# Substitutions in a minibinder against a TnsD C-terminal domain-containing protein

The target was a transposon Tn7 transposition protein TnsD C-terminal domain-containing protein from Gammaproteobacteria.

Target sequence: MHGIKLNLKPKQLNENLKQRIIRLARLGVHRLRISQVCRIGIGSIEQVIASVSGLVEWRKQCHWESKRRCYRVQVQRYRQRCPDALRRDIKADCNAAFFWLYMNDSDWLELALPPPTAARVRR

Starting binder sequence: MTAEELVEKLKKKPGESDDDWALRLDDLEKEGESILKEYGEDAFEEAFEVLEEENKDPEDPDGIFSLMFLNALFIKAFLN

Computed backbone of the complex, before any changes:
Amino acid sequence: MHGIKLNLKPKQLNENLKQRIIRLARLGVHRLRISQVCRIGIGSIEQVIASVSGLVEWRKQCHWESKRRCYRVQVQRYRQRCPDALRRDIKADCNAAFFWLYMNDSDWLELALPPPTAARVRR
Amino acid sequence: MTAEELVEKLKKKPGESDDDWALRLDDLEKEGESILKEYGEDAFEEAFEVLEEENKDPEDPDGIFSLMFLNALFIKAFLN
């Protein structure tokens, strides 16, 4: 241990810093990033987040909505670039977006995809 | 630049489809950090509070979508 960091302690957790952690957490900022910005250990960040009623579930919801928007846009932009693309092309070239939307947002995905190439059913 | 202006840029406009809204927000994100920094960190935090208060229904995805996008802009502008 070099001892050079004896005067570079992590910041003390006061009420102002706690409120900053909570605001960053409500914005969905990753715990590691909050730790870096606030210079507070990840364990303390987790304790603060867990201490706020509903914040853990709010963060999960934020992440879910962010993925949905991001993946929807990926499909929309792909179709704009490749207007003749088939469903299999979108599945191959937007793989993560396709499977996430299939599992989590399938009604939207069905409307966003081109019709199936096989005309076995017309409705 | 004010929090009200930022909230207005982020919210879904009357008659705007979900898809057009998402594309408009994607374009806003691509405009870069310098334009977003004109609002200042305090305006972003105030905008978050306004949107969080207006999003009292956890089953309303528009409010959650606005908050998640605000988060992405905040990270881009002030935490990177």
């Amino acid at each position: 241990m070099h001892g050079i960091k004896l005067n570079l302690k992590p910041k003390q957790l006061n009420e102002n810093l706690k409120q900053r952690i909570i605001r960053l957490a409500r914005l969905g900022v990753h715990r590691l990033r909050i730790s870096q910005v606030c210079r507070i250990g990840i364990g303390s960040i987790e304790q603060v987040i867990a201490s706020v009623s509903g914040l853990v579930e709010w963060r999960k919801q934020c992440h879910w909505e962010s993925k949905r928007r991001c993946y929807r846009v990926q499909v929309q932009r792909y179709r704009q670039r490749c207007p003749d693309a088939l469903r299999r092309d979108i599945k191959a070239d937007c793989n993560a977006a396709f499977f996430w939307l299939y599992m989590n947002d399938s009604d939207w995905l069905e409307l966003a995809l081109p019709p199936p190439t096989a005309a076995r059913v017309r409705r | 630049m004010t929090a009200e202006e930022l909230v207005e840029k982020l919210k879904k406009k009357p008659g705007e489809s979900d898809d057009d809204w998402a594309l408009r927000l994607d374009d806003l994100e691509k405009e870069g950090e310098s334009i977003l920094k004109e609002y200042g960190e305090d305006a972003f935090e105030e905008a978050f509070e306004v949107l969080e208060e207006e999003n009292k229904d956890p089953e309303d995805p528009d409010g959650i979508f606005s908050l998640m996008f605000l988060n992405a802009l905040f990270i881009k502008a002030f935490l990177n």

All structures and outcomes below were computed, and none was confirmed by experiment.

## Round 1

Ala22→Met left predicted binding essentially unchanged. In the binder's second helix, alanine had only grazed target Arg69 and Val73, whereas the longer methionine lay against target Arg69 and Arg72. Binder Asp19 lost its packing on target Trp108, possibly offsetting that gain. The starting sequence remained the working design.

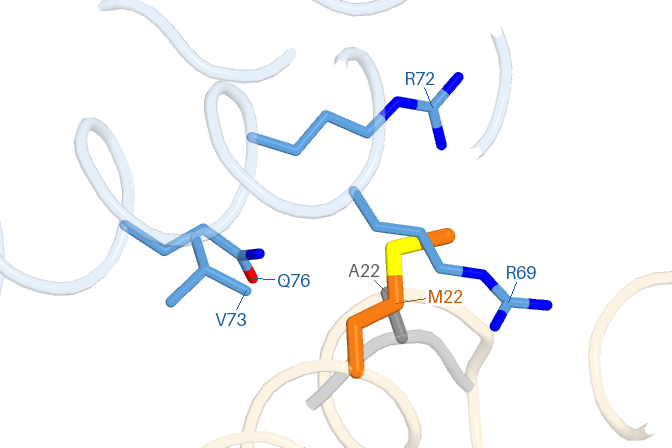
Ala22→Met near target Arg69, Arg72 and Val73, with the old side chain gray, the new one orange and target residues blue. Here and below, any dashes link polar atoms that lie close in one sampled model; some don't hold up in repeat predictions, and the text doesn't count them.

## Round 2

Asp27→Glu + Met68→Asn was strongly disfavored by the calculation. Binder Asp27 had formed a salt bridge with target Arg77, and Met68, in the binder's fourth helix, had rested on target Cys62 and Ser66. The variant could not be placed reliably. Lengthening the acid or replacing a nonpolar contact with a short amide could each have been responsible.

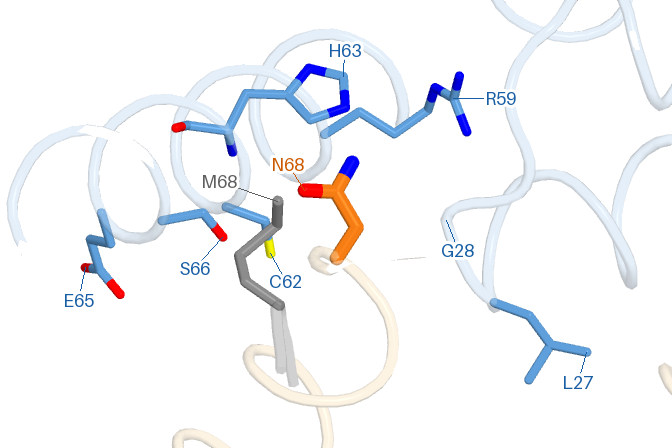
Met68→Asn with target Cys62, Glu65 and Ser66.

## Round 3

Leu23→Glu reduced predicted binding. This second-helix leucine had packed against target Gln76 and Arg77, with a backbone hydrogen bond to the latter; the variant had no dependable binding geometry. Despite the nearby arginine, the site appeared to need nonpolar packing more than another negative charge.

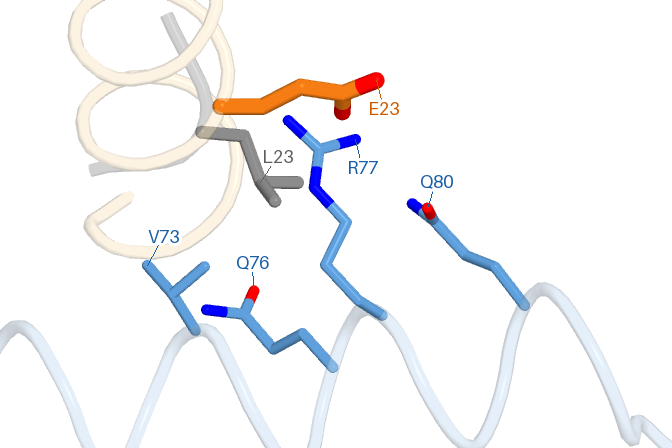
Leu23→Glu overlaid on the earlier pose, with target Val73, Gln76 and Arg77.

## Round 4

Ile64→Lys + Phe69→Tyr was computed to be favorable and became the working design. Binder Ile64 had packed on target Trp58 and Glu65, while the lysine only brushed target Gln61. Binder Tyr69 settled against target Arg69, which phenylalanine had scarcely reached. The binder also shifted, bringing its Met68 onto target Trp58, Gln61 and Glu65 and away from Ser66. This reseating may explain the gain, which could not be assigned to either substitution.

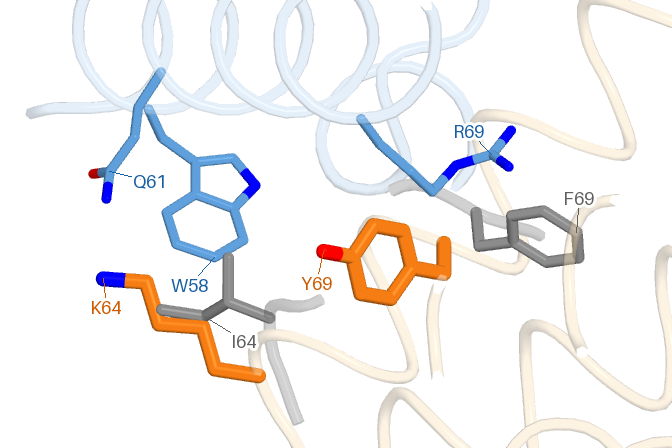
Ile64→Lys + Phe69→Tyr with target Trp58, Gln61 and Arg69, the old binder overlaid on the new pose.

## Round 5

With Leu23→His + Ile75→Leu, computed binding went down sharply. Binder Leu23 had covered target Val73, Gln76 and Arg77, and binder Ile75 had sat against target Gly28. No reliable complex emerged. A polar replacement at position 23 was a plausible cause, given round 3, but altered branching at 75 could also have mattered.

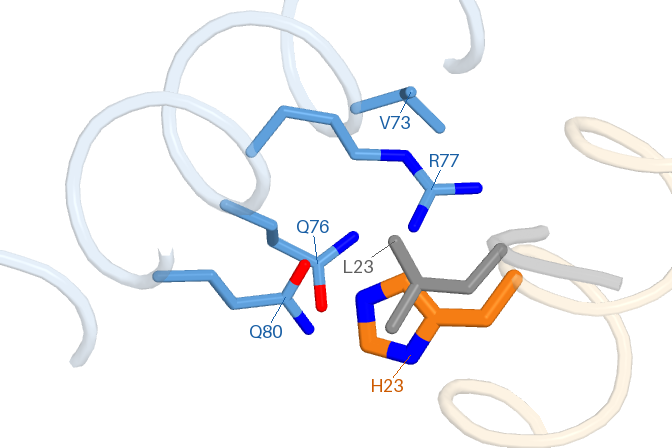
Leu23→His overlaid on the earlier pose, beside target Val73, Gln76 and Arg77.

## Round 6

Glu52→Asn + Asn71→Ile was computed to be neutral and was not retained. Glu52, in the binder's third helix, had paired with target Arg26, and binder Asn71 had touched target Leu27. Neither replacement kept a consistent contact, and binder Met68 left target Gln61, suggesting that these interactions were dispensable.

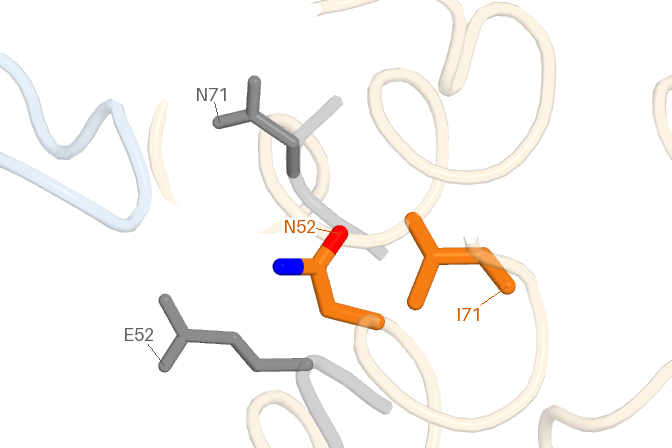
Glu52→Asn + Asn71→Ile, with no target residue near enough to draw.

## Round 7

Phe48→Leu + Leu67→Phe had little effect on predicted binding, and the working design stood. Leucine at binder position 48 preserved the packing on target Leu27. Binder Phe67 reached target Trp58, where leucine had made no lasting contact, but the added aromatic contact brought no net benefit in this pair.

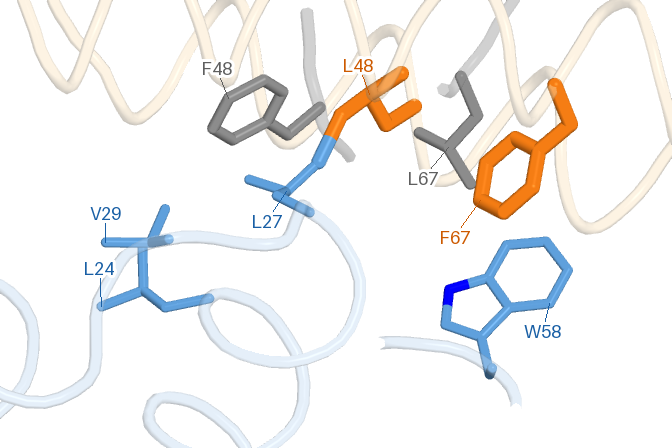
Phe48→Leu + Leu67→Phe near target Leu27 and Trp58.

## Round 8

Phe48→Leu + Phe78→Glu was neither favored nor disfavored by the calculation and was set aside. Binder Leu48 kept the contact with target Leu27 and added target Arg23. Binder Glu78 lay against target Arg33, as phenylalanine had, and also formed a salt bridge with it, while binder Leu79 lost target His30. The cost of removing water from the new charge pair may have cancelled its attraction.

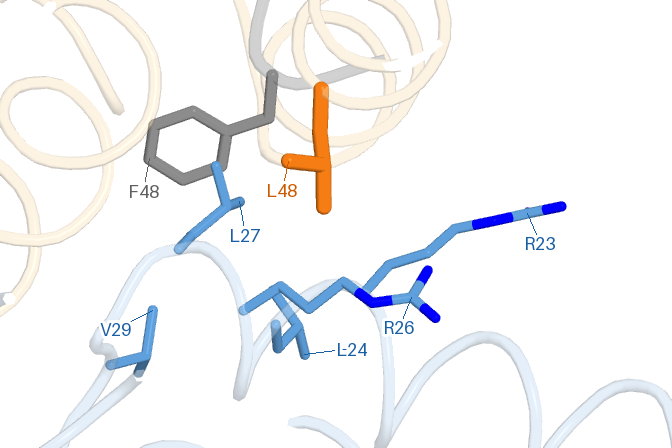
Phe48→Leu among target Arg23, Leu24, Arg26 and Leu27.

## Round 9

Leu23→Asp + Asn71→Trp was expected to reduce affinity greatly. The variant's placement was too uncertain to define contacts. Aspartate put a short acid where leucine had packed on target Val73, Gln76 and Arg77, echoing round 3. Tryptophan may also have been too bulky for the space asparagine occupied beside target Leu27.

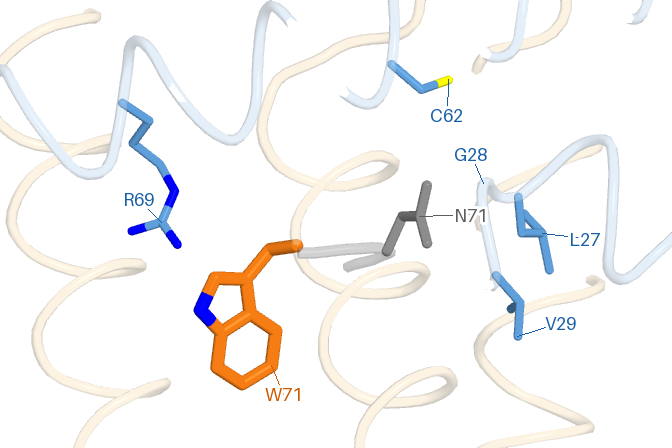
Asn71→Trp overlaid on the earlier pose, with target Leu27, Gly28 and Cys62.

## Round 10

Asp26→Thr caused a large drop in computed binding. Binder Asp26 had packed on target Val73 and formed a salt bridge with target Arg77, and without it no trustworthy pose was found. Threonine is uncharged, and its branching suits helices poorly, so the loss probably reflected the missing salt bridge, perhaps with a poorer local fit.

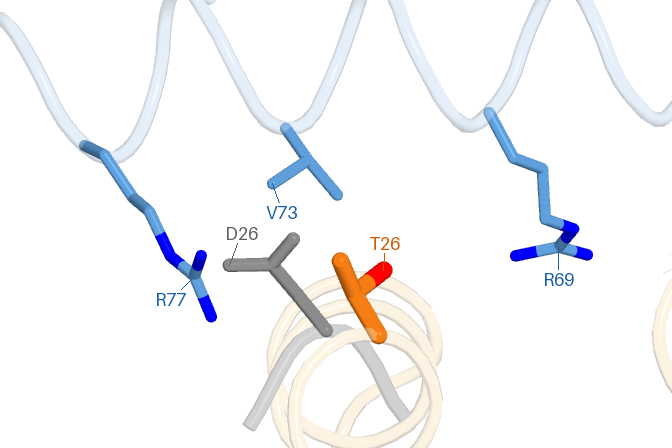
Asp26→Thr with target Arg69, Val73 and Arg77.

## Round 11

Glu29→Lys + Leu67→Arg was computed to be highly unfavorable. Binder Glu29 had formed a salt bridge with target Arg69, whereas binder Leu67 had no stable partner. The variant lacked a well-defined position on the target. Repulsion from the arginine-rich surface was a likely cause, although the two new positive charges were not tested separately.

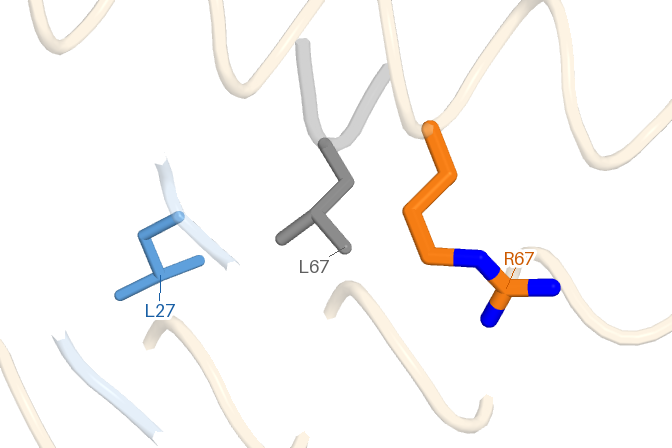
Leu67→Arg beside target Leu27.

## Round 12

Phe65→Arg + Leu67→Met greatly improved predicted binding and was carried forward. Binder Phe65 had hardly touched target Glu65; arginine formed a salt bridge with it, despite lying near target Arg68. Methionine gave position 67 a contact with target Trp58. Elsewhere, binder Leu25 gained packing on target Arg69 and binder Lys64 a hydrogen bond to target Gln61, while binder Leu79 lost target His30. The salt bridge was an attractive explanation, since reaching Trp58 had brought no net gain in round 7, but neither substitution was isolated.

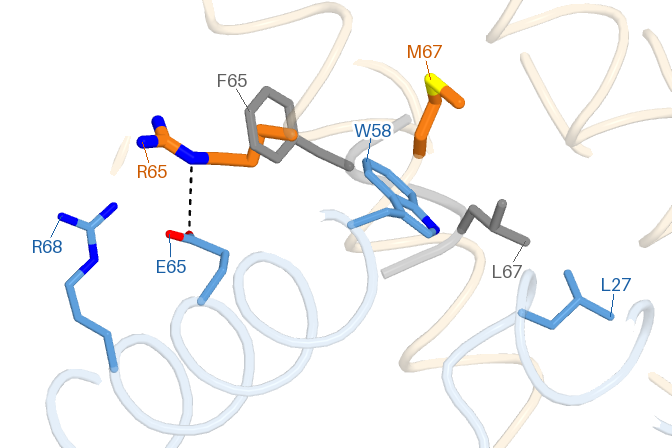
Phe65→Arg + Leu67→Met with target Trp58, Glu65 and Arg68.

## Round 13

Leu79→Gly was expected to enhance affinity and joined the working design. In the binder's terminal loop, leucine had leaned on target Arg33, which glycine only skimmed. Two hydrogen bonds involving backbone appeared, from binder Phe78 to target Arg33 and from binder Asn80 to target His30, and binder Arg65 gained packing on target Glu65. Glycine's flexibility may have let the tail settle more closely.

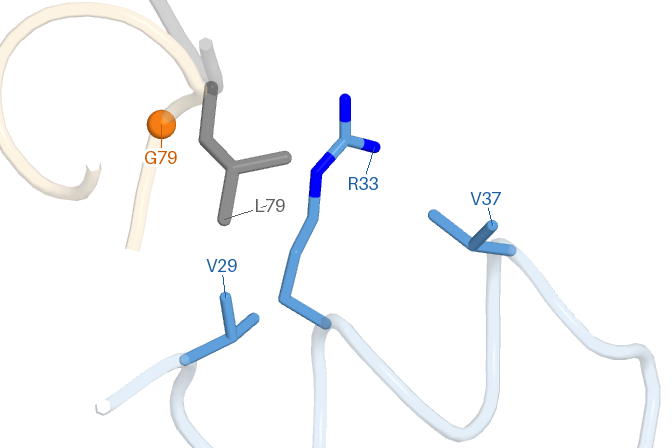
Leu79→Gly near target Val29, Arg33 and Val37.

## Round 14

After Leu23→Ile + Ile75→Val, computed binding stayed level, so neither was kept. Binder Ile23 held target Val73 and Gln76 but lost leucine's contacts with Arg77. Binder Val75 touched target Val29 as well as Gly28. Packing of binder Arg65 on target Glu65 and of binder Asn80 on target His30 lapsed without evident net cost.

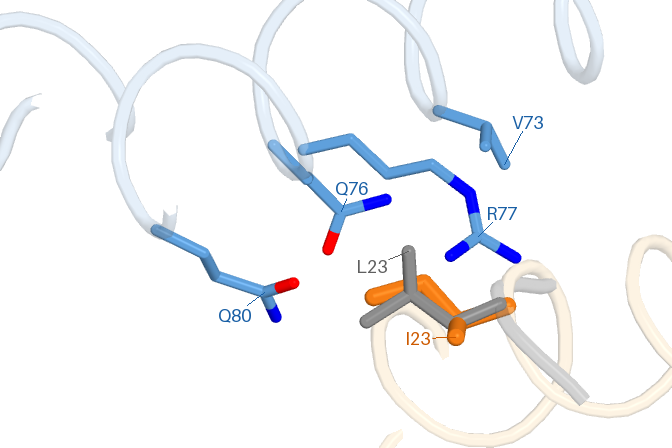
Leu23→Ile with target Val73, Gln76 and Arg77.

## Round 15

Leu23→Ile alone also left predicted binding about the same and was not adopted. Isoleucine packed on target Val73, Gln76 and Arg77, though the backbone hydrogen bond disappeared, as did packing of binder Arg65 on target Glu65. Nonpolar coverage at position 23 thus seemed more important than that hydrogen bond.

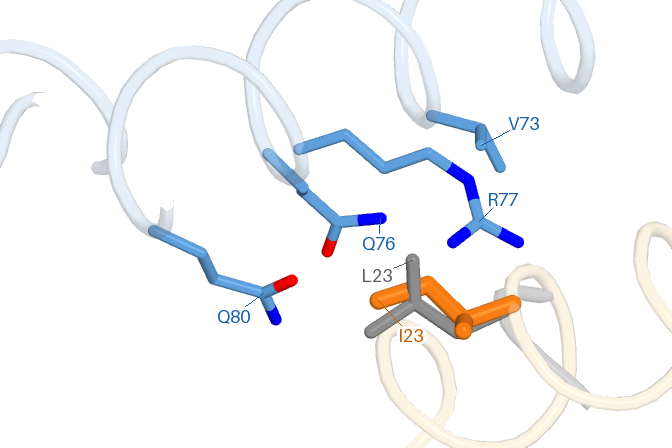
Leu23→Ile among target Val73, Gln76, Arg77 and Gln80.

## Round 16

Leu23→Tyr + Leu25→Ile was neutral in the calculation, leaving the working design in place. Binder Tyr23 kept packing on target Gln76 and Arg77 and traded Val73 for Gln80, to which it hydrogen bonded. Binder Ile25 stayed on target Arg69. Gains elsewhere, including a salt bridge from binder Asp26 to target Arg69, may have balanced losses such as the contacts of binder Asn80 with target His30.

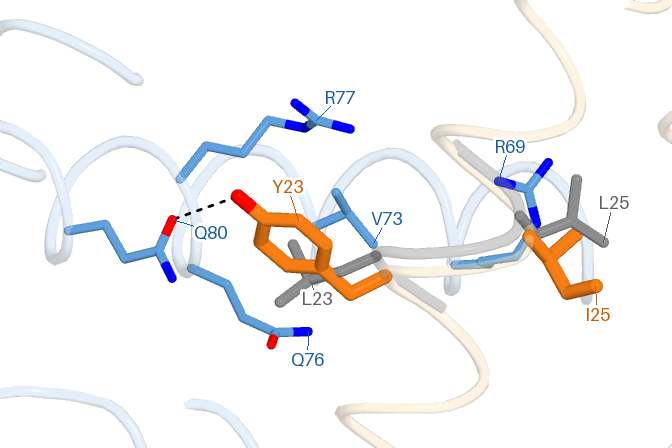
Leu23→Tyr + Leu25→Ile with target Arg69, Gln76, Arg77 and Gln80.

## Round 17

Leu25→Glu + Phe74→Trp markedly reduced predicted binding. Binder Glu25 still packed on target Arg69. Binder Trp74 kept phenylalanine's contacts with target Leu27 and Val29 but lost Leu24. Binder Phe78 also came away from target Leu24 and Val29, and binder Glu41 lost its salt bridge to target Arg20. The larger ring may have pried this hydrophobic patch open, though a contribution from Glu25 could not be excluded.

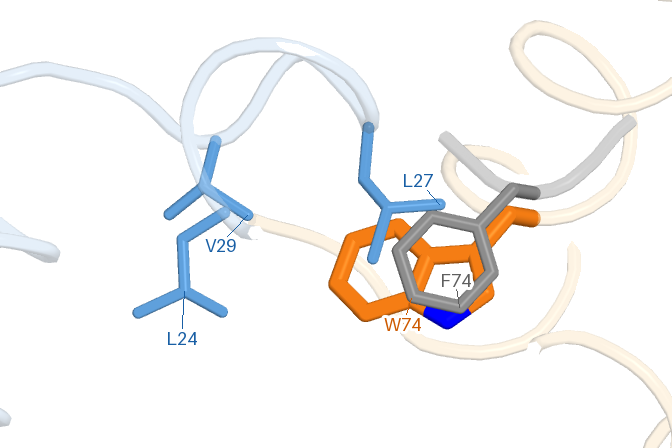
Phe74→Trp beside target Leu24, Leu27 and Val29.

## Round 18

Glu45→Asp + Asn80→Gln made no appreciable difference to computed binding and was not retained. The shorter acid preserved both packing and a salt bridge with target Arg23. Binder Gln80 lost asparagine's hydrogen bond to target His30 and only brushed that region, and binder Arg65 lost packing on target Glu65. The terminal hydrogen bond therefore appeared nonessential.

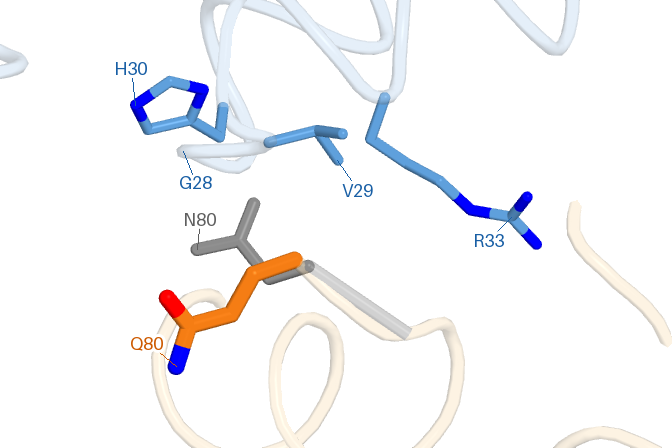
Asn80→Gln near target Val29, His30 and Arg33.

## Final design and target preferences

The best design was the one from round 13, carrying Ile64→Lys + Phe65→Arg + Leu67→Met + Phe69→Tyr + Leu79→Gly. Its predicted binding was far better than that of the start, and its interface was modelled with confidence.

Final binder sequence: MTAEELVEKLKKKPGESDDDWALRLDDLEKEGESILKEYGEDAFEEAFEVLEEENKDPEDPDGKRSMMYLNALFIKAFGN

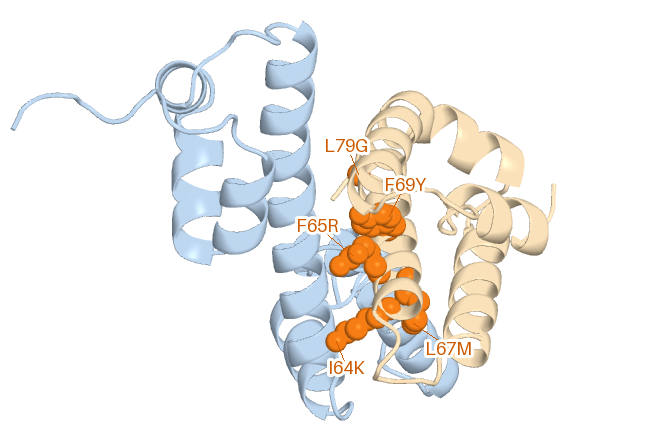
The final complex, with the target pale blue, the binder pale orange and side chains that differ from the start as orange spheres.

The predictions favored an acidic second helix in the binder, with Asp26 and Asp27 facing target Arg77 and Glu29 facing target Arg69. Of these, only Asp26 was shown to matter on its own. Binder position 23 suited a sizeable hydrophobic side chain against target Gln76 and Arg77: leucine, isoleucine or, in a paired change, tyrosine.

Along the binder's fourth helix, the favored arrangement placed Met67 and Met68 on target Trp58, Tyr69 on target Arg69, and Phe74 on target Leu24, Leu27 and Val29. Positive charge was accommodated where it had a partner, as binder Arg65 had in target Glu65 and binder Lys64 in target Gln61. In the binder's tail, a flexible glycine was preferred to leucine at 79.

The calculations argued against an acid at binder position 23 and against losing Asp26. With less certainty, because the substitutions came in pairs, they also disfavored histidine at 23, positive charge at 29 or 67, a short polar residue at 68, and tryptophan at 71 or 74.